The target is a bacterial glutaredoxin, and the binder is a nanobody (numbered sequentially along the chain, not by an antibody scheme).

Target: MPETADTKVIVYTTPTCPDCRALKAWLDARGVPFEERDLSDQTVMEEAKARTGVRVAPITLVGEKVFYGTFPSQKPGLAEALGLSKAA
Starting nanobody: QVQLQESGGGLVQAGGSLRLSCAASGTDRPIHLMGWYRQAPGKEREFVATITSGGNTHYADSVKGRFTISRDNAKNTVYLQMNSLKPEDTAVYYCAVLVEGYYLERYWGQGTQVTVSS

The predicted pose of the binder on its target:
Amino acid sequence: MPETADTKVIVYTTPTCPDCRALKAWLDARGVPFEERDLSDQTVMEEAKARTGVRVAPITLVGEKVFYGTFPSQKPGLAEALGLSKAA
Amino acid sequence: QVQLQESGGGLVQAGGSLRLSCAASGTDRPIHLMGWYRQAPGKEREFVATITSGGNTHYADSVKGRFTISRDNAKNTVYLQMNSLKPEDTAVYYCAVLVEGYYLERYWGQGTQVTVSS
Repeated sequence: MPETADTKVIVYTTPTCPDCRALKAWLDARGVPFEERDLSDQTVMEEAKARTGVRVAPITLVGEKVFYGTFPSQKPGLAEALGLSKAA
Repeated sequence: QVQLQESGGGLVQAGGSLRLSCAASGTDRPIHLMGWYRQAPGKEREFVATITSGGNTHYADSVKGRFTISRDNAKNTVYLQMNSLKPEDTAVYYCAVLVEGYYLERYWGQGTQVTVSS
């Protein structure tokens, strides 16, 4: 399967999250579409807890894969899941 | 290869109870989250309840006070005790787990039918 053809990307963020800004900028620079959900919204926070058991931004969903932790720690796995590991 | 084996579904009268079970096998890796979702015909799959490996639980508002989720970490098994069942609880109930690794990977069971007659 093509790496991103049918894969939806969702990023849970907070307004004051530097890792979230870095992650979003990284995705934007590579043309990766994503949906942003704001964890400061109580409904979104309950959704994230229910779907992932994680409450700390950034949380990135790529299909059935859940990435969490700092942006640098997520980046290698995200690059692979999104088919971006060959980018120079 | 992760396999989920669900059981405990069936037909029950309104006000009755059922207990669902789901055993996960095929992995030595810790299971971060186990939970239950449901899907009625023509509707989107909806969240019911989840439980972390540490025992923290989360429930959909529609089931709070009636459903209780629990897990046995030694058996990699999650349970859903469903009390005071209503016709609107009728759905296919799916077990889902998030298995730890480089990232969390979600696996789904095949589903078990719960039918609540009035």

Every structure here is modelled, and every outcome is a computed shift in binding that nobody has measured.

The first mutant carries L33S + L98V + R106Q, one mutation in CDR1 and two in CDR3. The prediction is that this combination hurts binding badly, so the start stays the running best. In the start, L33 sits against the target's T52, and L98 covers T52 and V66. R106 makes a salt bridge with E64 and also bonds to the backbone of R51. The model doesn't settle on a pose for the mutant, so its new contacts are unknown. A likely factor is the loss of greasy surface and of a positive charge facing E64, but the three can't be separated.

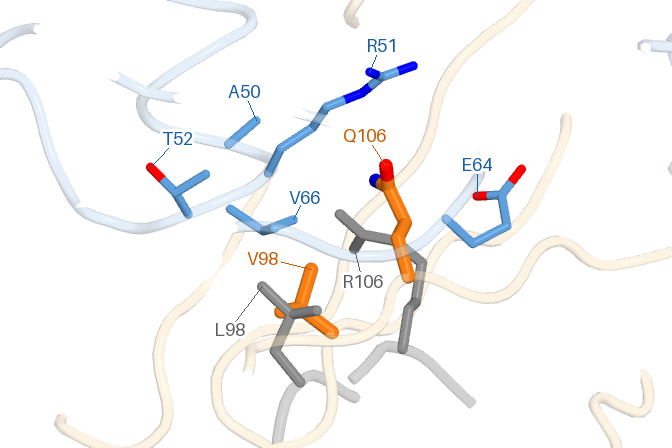
R106Q and L98V near the target's A50, R51, T52, E64 and V66, with old side chains in gray, new ones in orange and target residues in blue. In every panel, a dashed line is a polar contact in that particular model; the text goes by what most predictions agree on, which may be fewer bonds.

Next is L98T alone, in CDR3. This variant is expected to associate with the target far less readily than the running best, and it is dropped. L98 rests on the target's T52 and V66, and once again no reliable pose comes out for the mutant. Threonine is smaller and more polar than leucine, which probably suits the spot beside V66 poorly. Here there is no second mutation to share the blame.

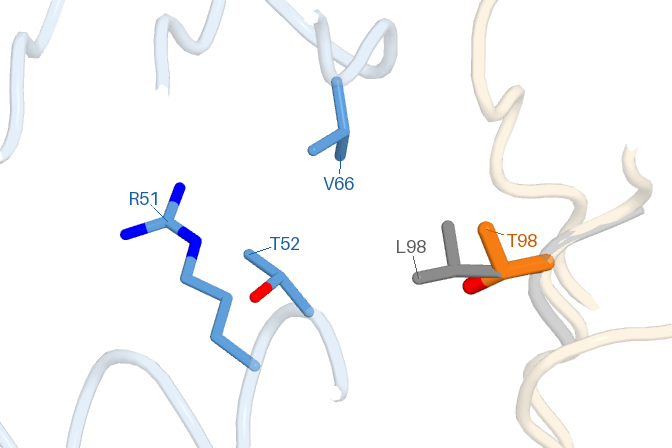
L98T beside the target's R51, T52 and V66.

The third mutant is D28I + H58Y, in CDR1 and CDR2. With these two made, the binder is predicted to bind the target better, and the pair is carried forward. Position 28 has no steady contact with the target before or after. At 58, histidine hydrogen-bonds to the target's E46 and touches K49; tyrosine gives up the E46 bond and lies over K49 and A50. The binder's H32 also picks up contact with G53. The larger aromatic surface of tyrosine may be what helps, though the two mutations were only tested together.

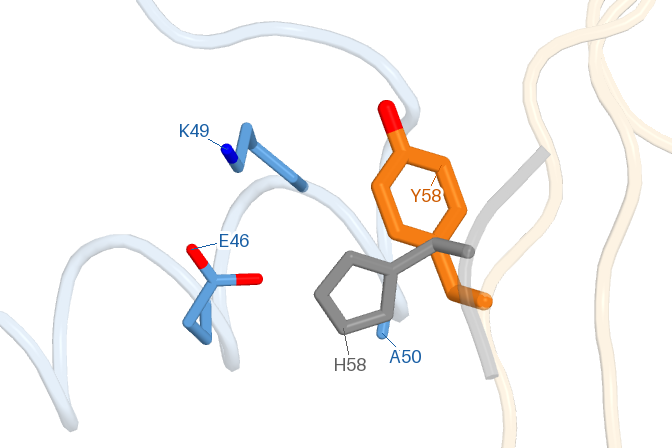
H58Y facing the target's E46, K49 and A50.

On that new background comes T50S + Y58S + Y103K. The predicted binding call is a large loss, and the running best stands. S50 keeps the side-chain hydrogen bond to the backbone of the target's A50. S58 still reaches A50 but no longer K49, H32 loses G53, and K103 stays against K65 and F67. Two aromatic rings are gone and a lysine now sits near the target's K65, so lost surface and like charge are both plausible causes, with no way to rank them.

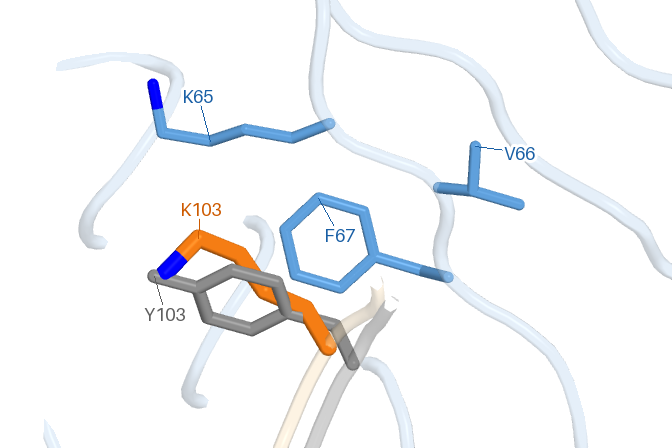
Y103K near the target's K65, V66 and F67.

L33H + Y103D changes CDR1 and CDR3 together. Against the target, this mutant is predicted to perform far worse than the running best, so it goes no further. L33 was covering R51 and T52, and Y103 was covering K65 and F67. The model gives no dependable pose for the replacements. D103 would bring a charge opposite to K65's, yet that doesn't rescue the pair; losing the tyrosine's broad ring and the leucine's greasy side chain may matter more.

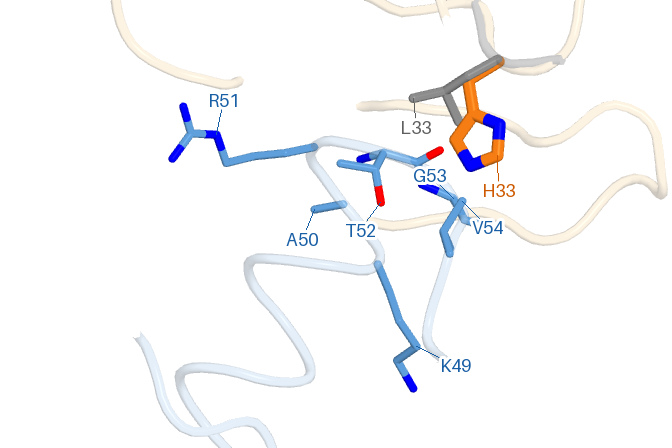
L33H laid onto the earlier design's pose, near the target's K49, A50, R51, T52, G53 and V54.

N56S + Y58V stays within CDR2. Going by the prediction, the pair seems not to matter for binding, and the running best is kept. N56 had no steady contact, and S56 only grazes the target's R55. V58 still covers K49 and A50, as the tyrosine did. A reasonable inference is that a greasy side chain of moderate size can do much of the job at 58, unless the two mutations are offsetting each other.

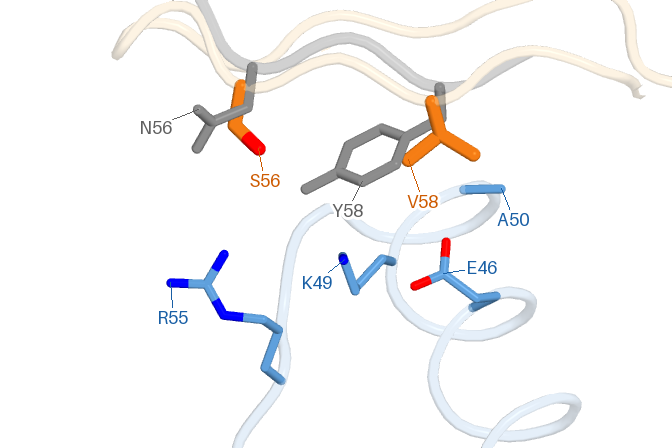
Y58V and N56S near the target's E46, K49, A50 and R55.

Y103H + L104F alters two neighbours in CDR3. The modelled complex associates less readily than the running best, and the pair is not kept. The listed contacts don't change: position 103 still lies on K65 and F67, while 104 still covers V66 and Y68 and keeps its backbone-to-backbone hydrogen bond with V66. So the contacts don't explain the loss. Histidine's smaller, more polar ring or phenylalanine's extra bulk could each be less suitable here.

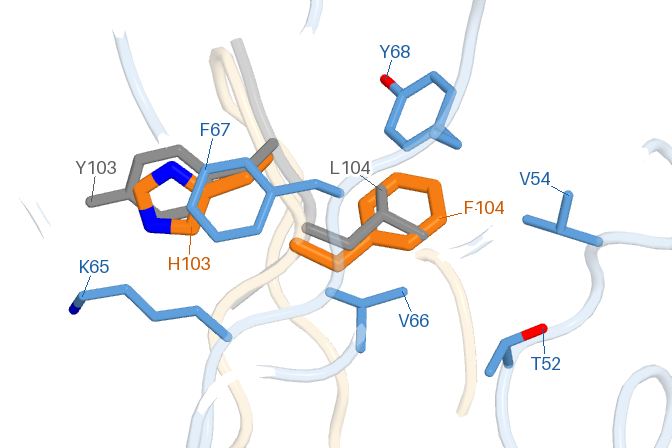
L104F and Y103H near the target's T52, V54, K65, V66, F67 and Y68.

With Y58G + G101D, in CDR2 and CDR3, the binder is predicted to bind the target far worse, so the running best is unchanged. Y58's contact with K49 and A50 disappears, since glycine has no side chain to offer, and H32 loses G53 as well. Position 101 touches nothing steadily in either version. The lost tyrosine is the visible damage, but D101 can't be cleared.

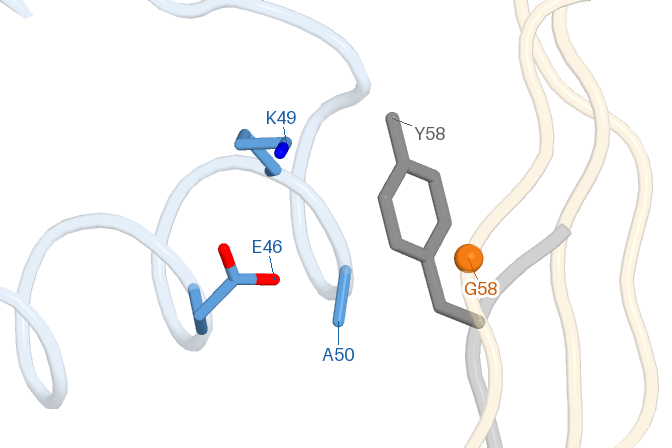
Y58G near the target's E46, K49 and A50.

L33P + T50S comes next, in CDR1 and CDR2. The computed binding call is a large loss, and it is set aside. Before the change, L33 covers R51 and T52, and T50's side chain hydrogen-bonds to the backbone of A50. Afterwards no trustworthy pose emerges. Proline restricts the backbone, which is a plausible problem in a binding loop, but T50S was made alongside it.

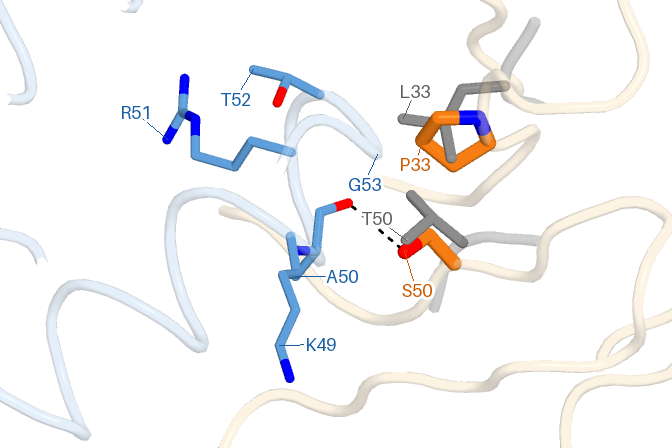
L33P and T50S near the target's K49, A50, R51, T52 and G53.

L33I is a single mutation at the same CDR1 position. Against the target, it is predicted to perform worse than the running best, though not drastically, and L33 stays. Isoleucine only grazes K49, A50, T52 and G53, where leucine sat firmly on R51 and T52, and R106 loses its salt bridge with E64. The two side chains are about equally greasy, so the difference in shape is the likely cause.

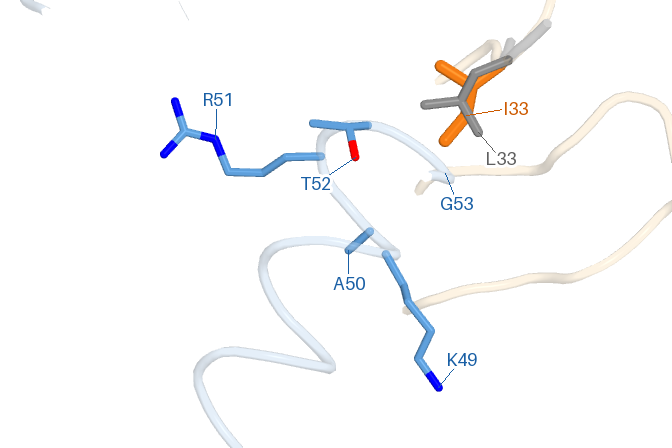
L33I near the target's K49, A50, R51, T52 and G53.

T52E, alone in CDR2, seems to help binding, according to the prediction, and it joins the running best. Threonine at 52 just reached the target's G53. Glutamate sits properly against G53 and forms a salt bridge with R55. Opposite charges meeting is the natural reading, and no other mutation shares the credit.

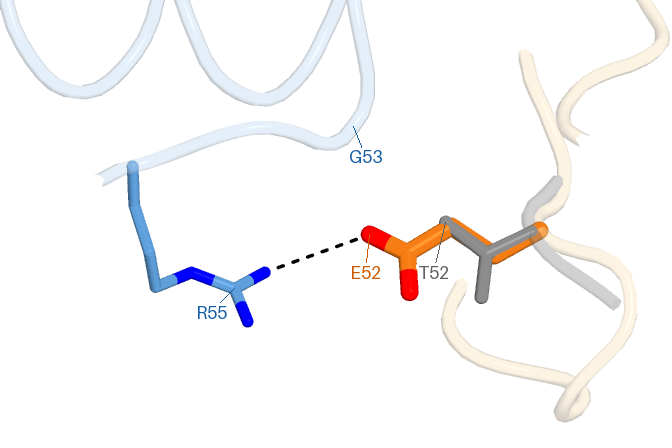
T52E near the target's G53 and R55.

Y58F removes only the tyrosine's hydroxyl. This mutant is modelled as associating less readily than the running best, so Y58 is retained. The ring still covers K49 and A50, but the hydrogen bond Y58 now makes to the target's R55 is gone, and E52 loses its contact with G53. Losing that polar group probably accounts for the drop.

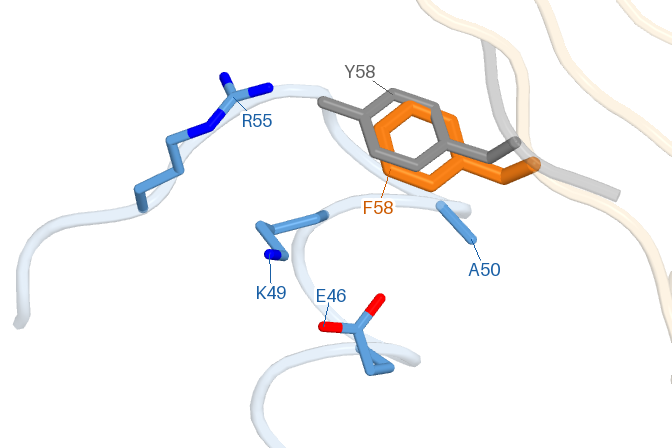
Y58F near the target's E46, K49, A50 and R55.

H32Y + Y102R pairs CDR1 with CDR3. If both are made, the binder is expected to bind the target far worse, and neither is kept. H32 bonds to the backbone of T52 and touches G53; Y32 bonds to the backbone of G53 instead. Y102 touches G77 and bonds to its backbone, whereas R102 forms a salt bridge with E80. E52 also loses G53. A new salt bridge evidently doesn't make up for the rest, but the contacts don't show which mutation costs more.

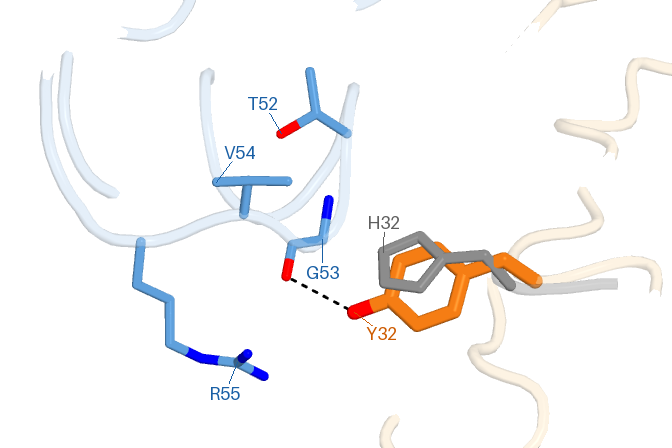
H32Y near the target's T52, G53, V54 and R55.

I28D + N56I + E105Q spans all three CDRs, with I28D restoring the original residue. The predicted binding call is a gain, and all three are carried forward. Position 28 still touches nothing steadily, and I56 grazes R55 just as N56 did. E105 trades its salt bridge and contact with K65 for a side-chain hydrogen bond to the backbone of E64. A neutral glutamine may sit more easily beside the acidic E64, but the gain belongs to the trio.

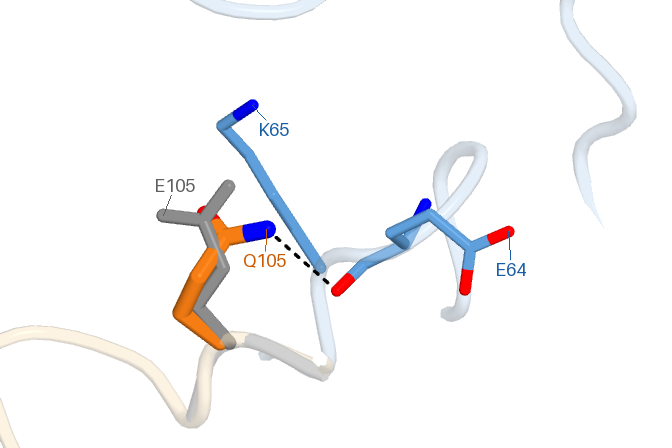
E105Q near the target's E64 and K65.

L33V + Y102K returns to CDR1 and CDR3. Against the target, it is predicted to perform on par with the running best, which stays in place. V33 only grazes A50, T52 and G53, K102 loses the contacts Y102 made with S73 and G77, and L98 no longer covers V66. On contacts alone this should look worse, and nothing visible at the interface explains why it doesn't.

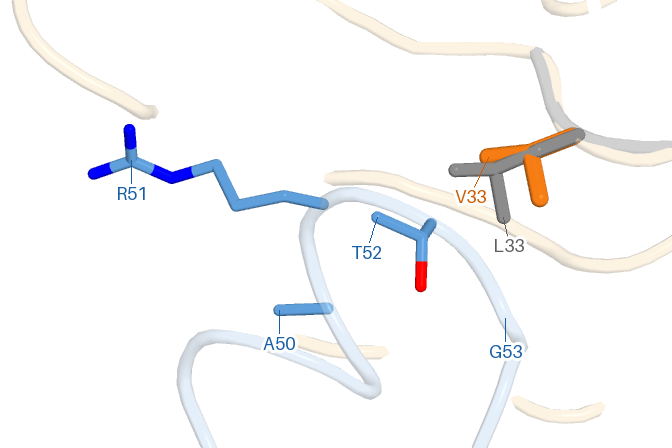
L33V near the target's A50, R51, T52 and G53.

L104E is a single CDR3 mutation. It seems to hurt binding severely in the prediction, so L104 remains. The backbone bond to V66 survives, and E104 gains a hydrogen bond to the target's Y68, but the side chain no longer covers V66. F47 also loses R51. Placing a charge where leucine met a greasy valine is the probable cost.

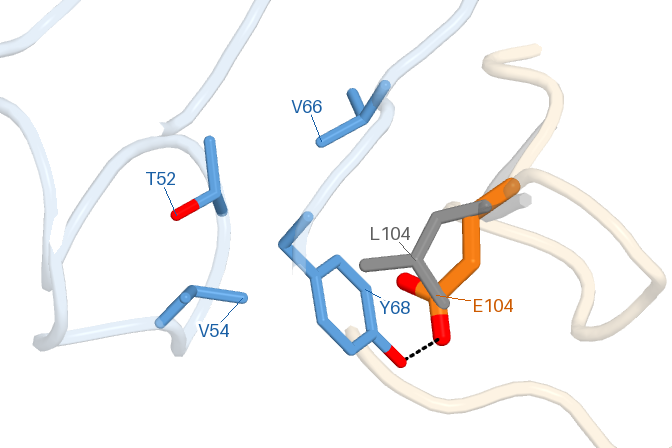
L104E near the target's T52, V54, V66 and Y68.

E52K + Y58W changes two CDR2 positions. The modelled complex associates about as readily as the running best, so nothing is replaced. K52 gives up the salt bridge with R55 but touches G53 and bonds to its backbone. W58 still covers K49 and A50 without the bond to R55, and H32 loses its G53 contacts. Tryptophan's large surface may compensate for some of this, but the pair can't be split.

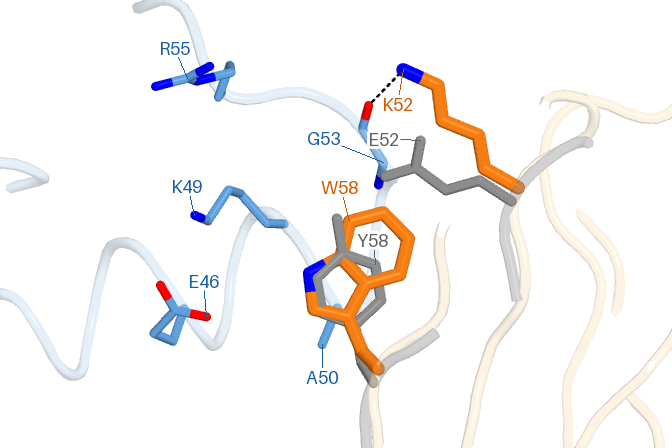
Y58W and E52K near the target's E46, K49, A50, G53 and R55.

The overall best is therefore the design carrying H58Y + T52E + N56I + E105Q relative to the start, with D28 back in place. It is predicted to bind far better than the start.

Final nanobody: QVQLQESGGGLVQAGGSLRLSCAASGTDRPIHLMGWYRQAPGKEREFVATIESGGITYYADSVKGRFTISRDNAKNTVYLQMNSLKPEDTAVYYCAVLVEGYYLQRYWGQGTQVTVSS

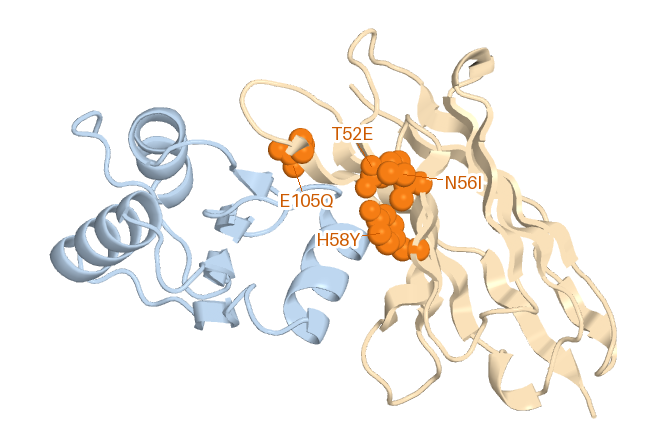
The whole final complex, with the target in pale blue, the binder in pale orange and the side chains that differ from the start as orange spheres.

As for what this target wants, the predictions favor a greasy centre with polar contacts around it. L98, against T52 and V66, and L104, against V66 and Y68, are the clearest cases: L98T and L104E are each predicted to fail badly alone. Keep leucine at 33 too; isoleucine is worse alone, while valine is tolerated in the one pair that carried it. At 103, keep tyrosine over K65 and F67, since lysine, aspartate and histidine all appear only in losing combinations.

Position 58 wants a side chain with surface to lay over K49 and A50. Tyrosine is the safest choice, and its hydroxyl appears useful, though valine and tryptophan hold level in pairs. Glycine and serine there came with large losses, again in combinations. At 52, glutamate facing R55 is a predicted gain over threonine, but the level result for E52K + Y58W means the salt bridge may not be essential. Glutamine at 105 is promising but unproven alone. R106, facing E64, is worth keeping, although its replacement was only tried alongside two others. Above all, avoid putting polar or charged side chains where the leucines meet V66.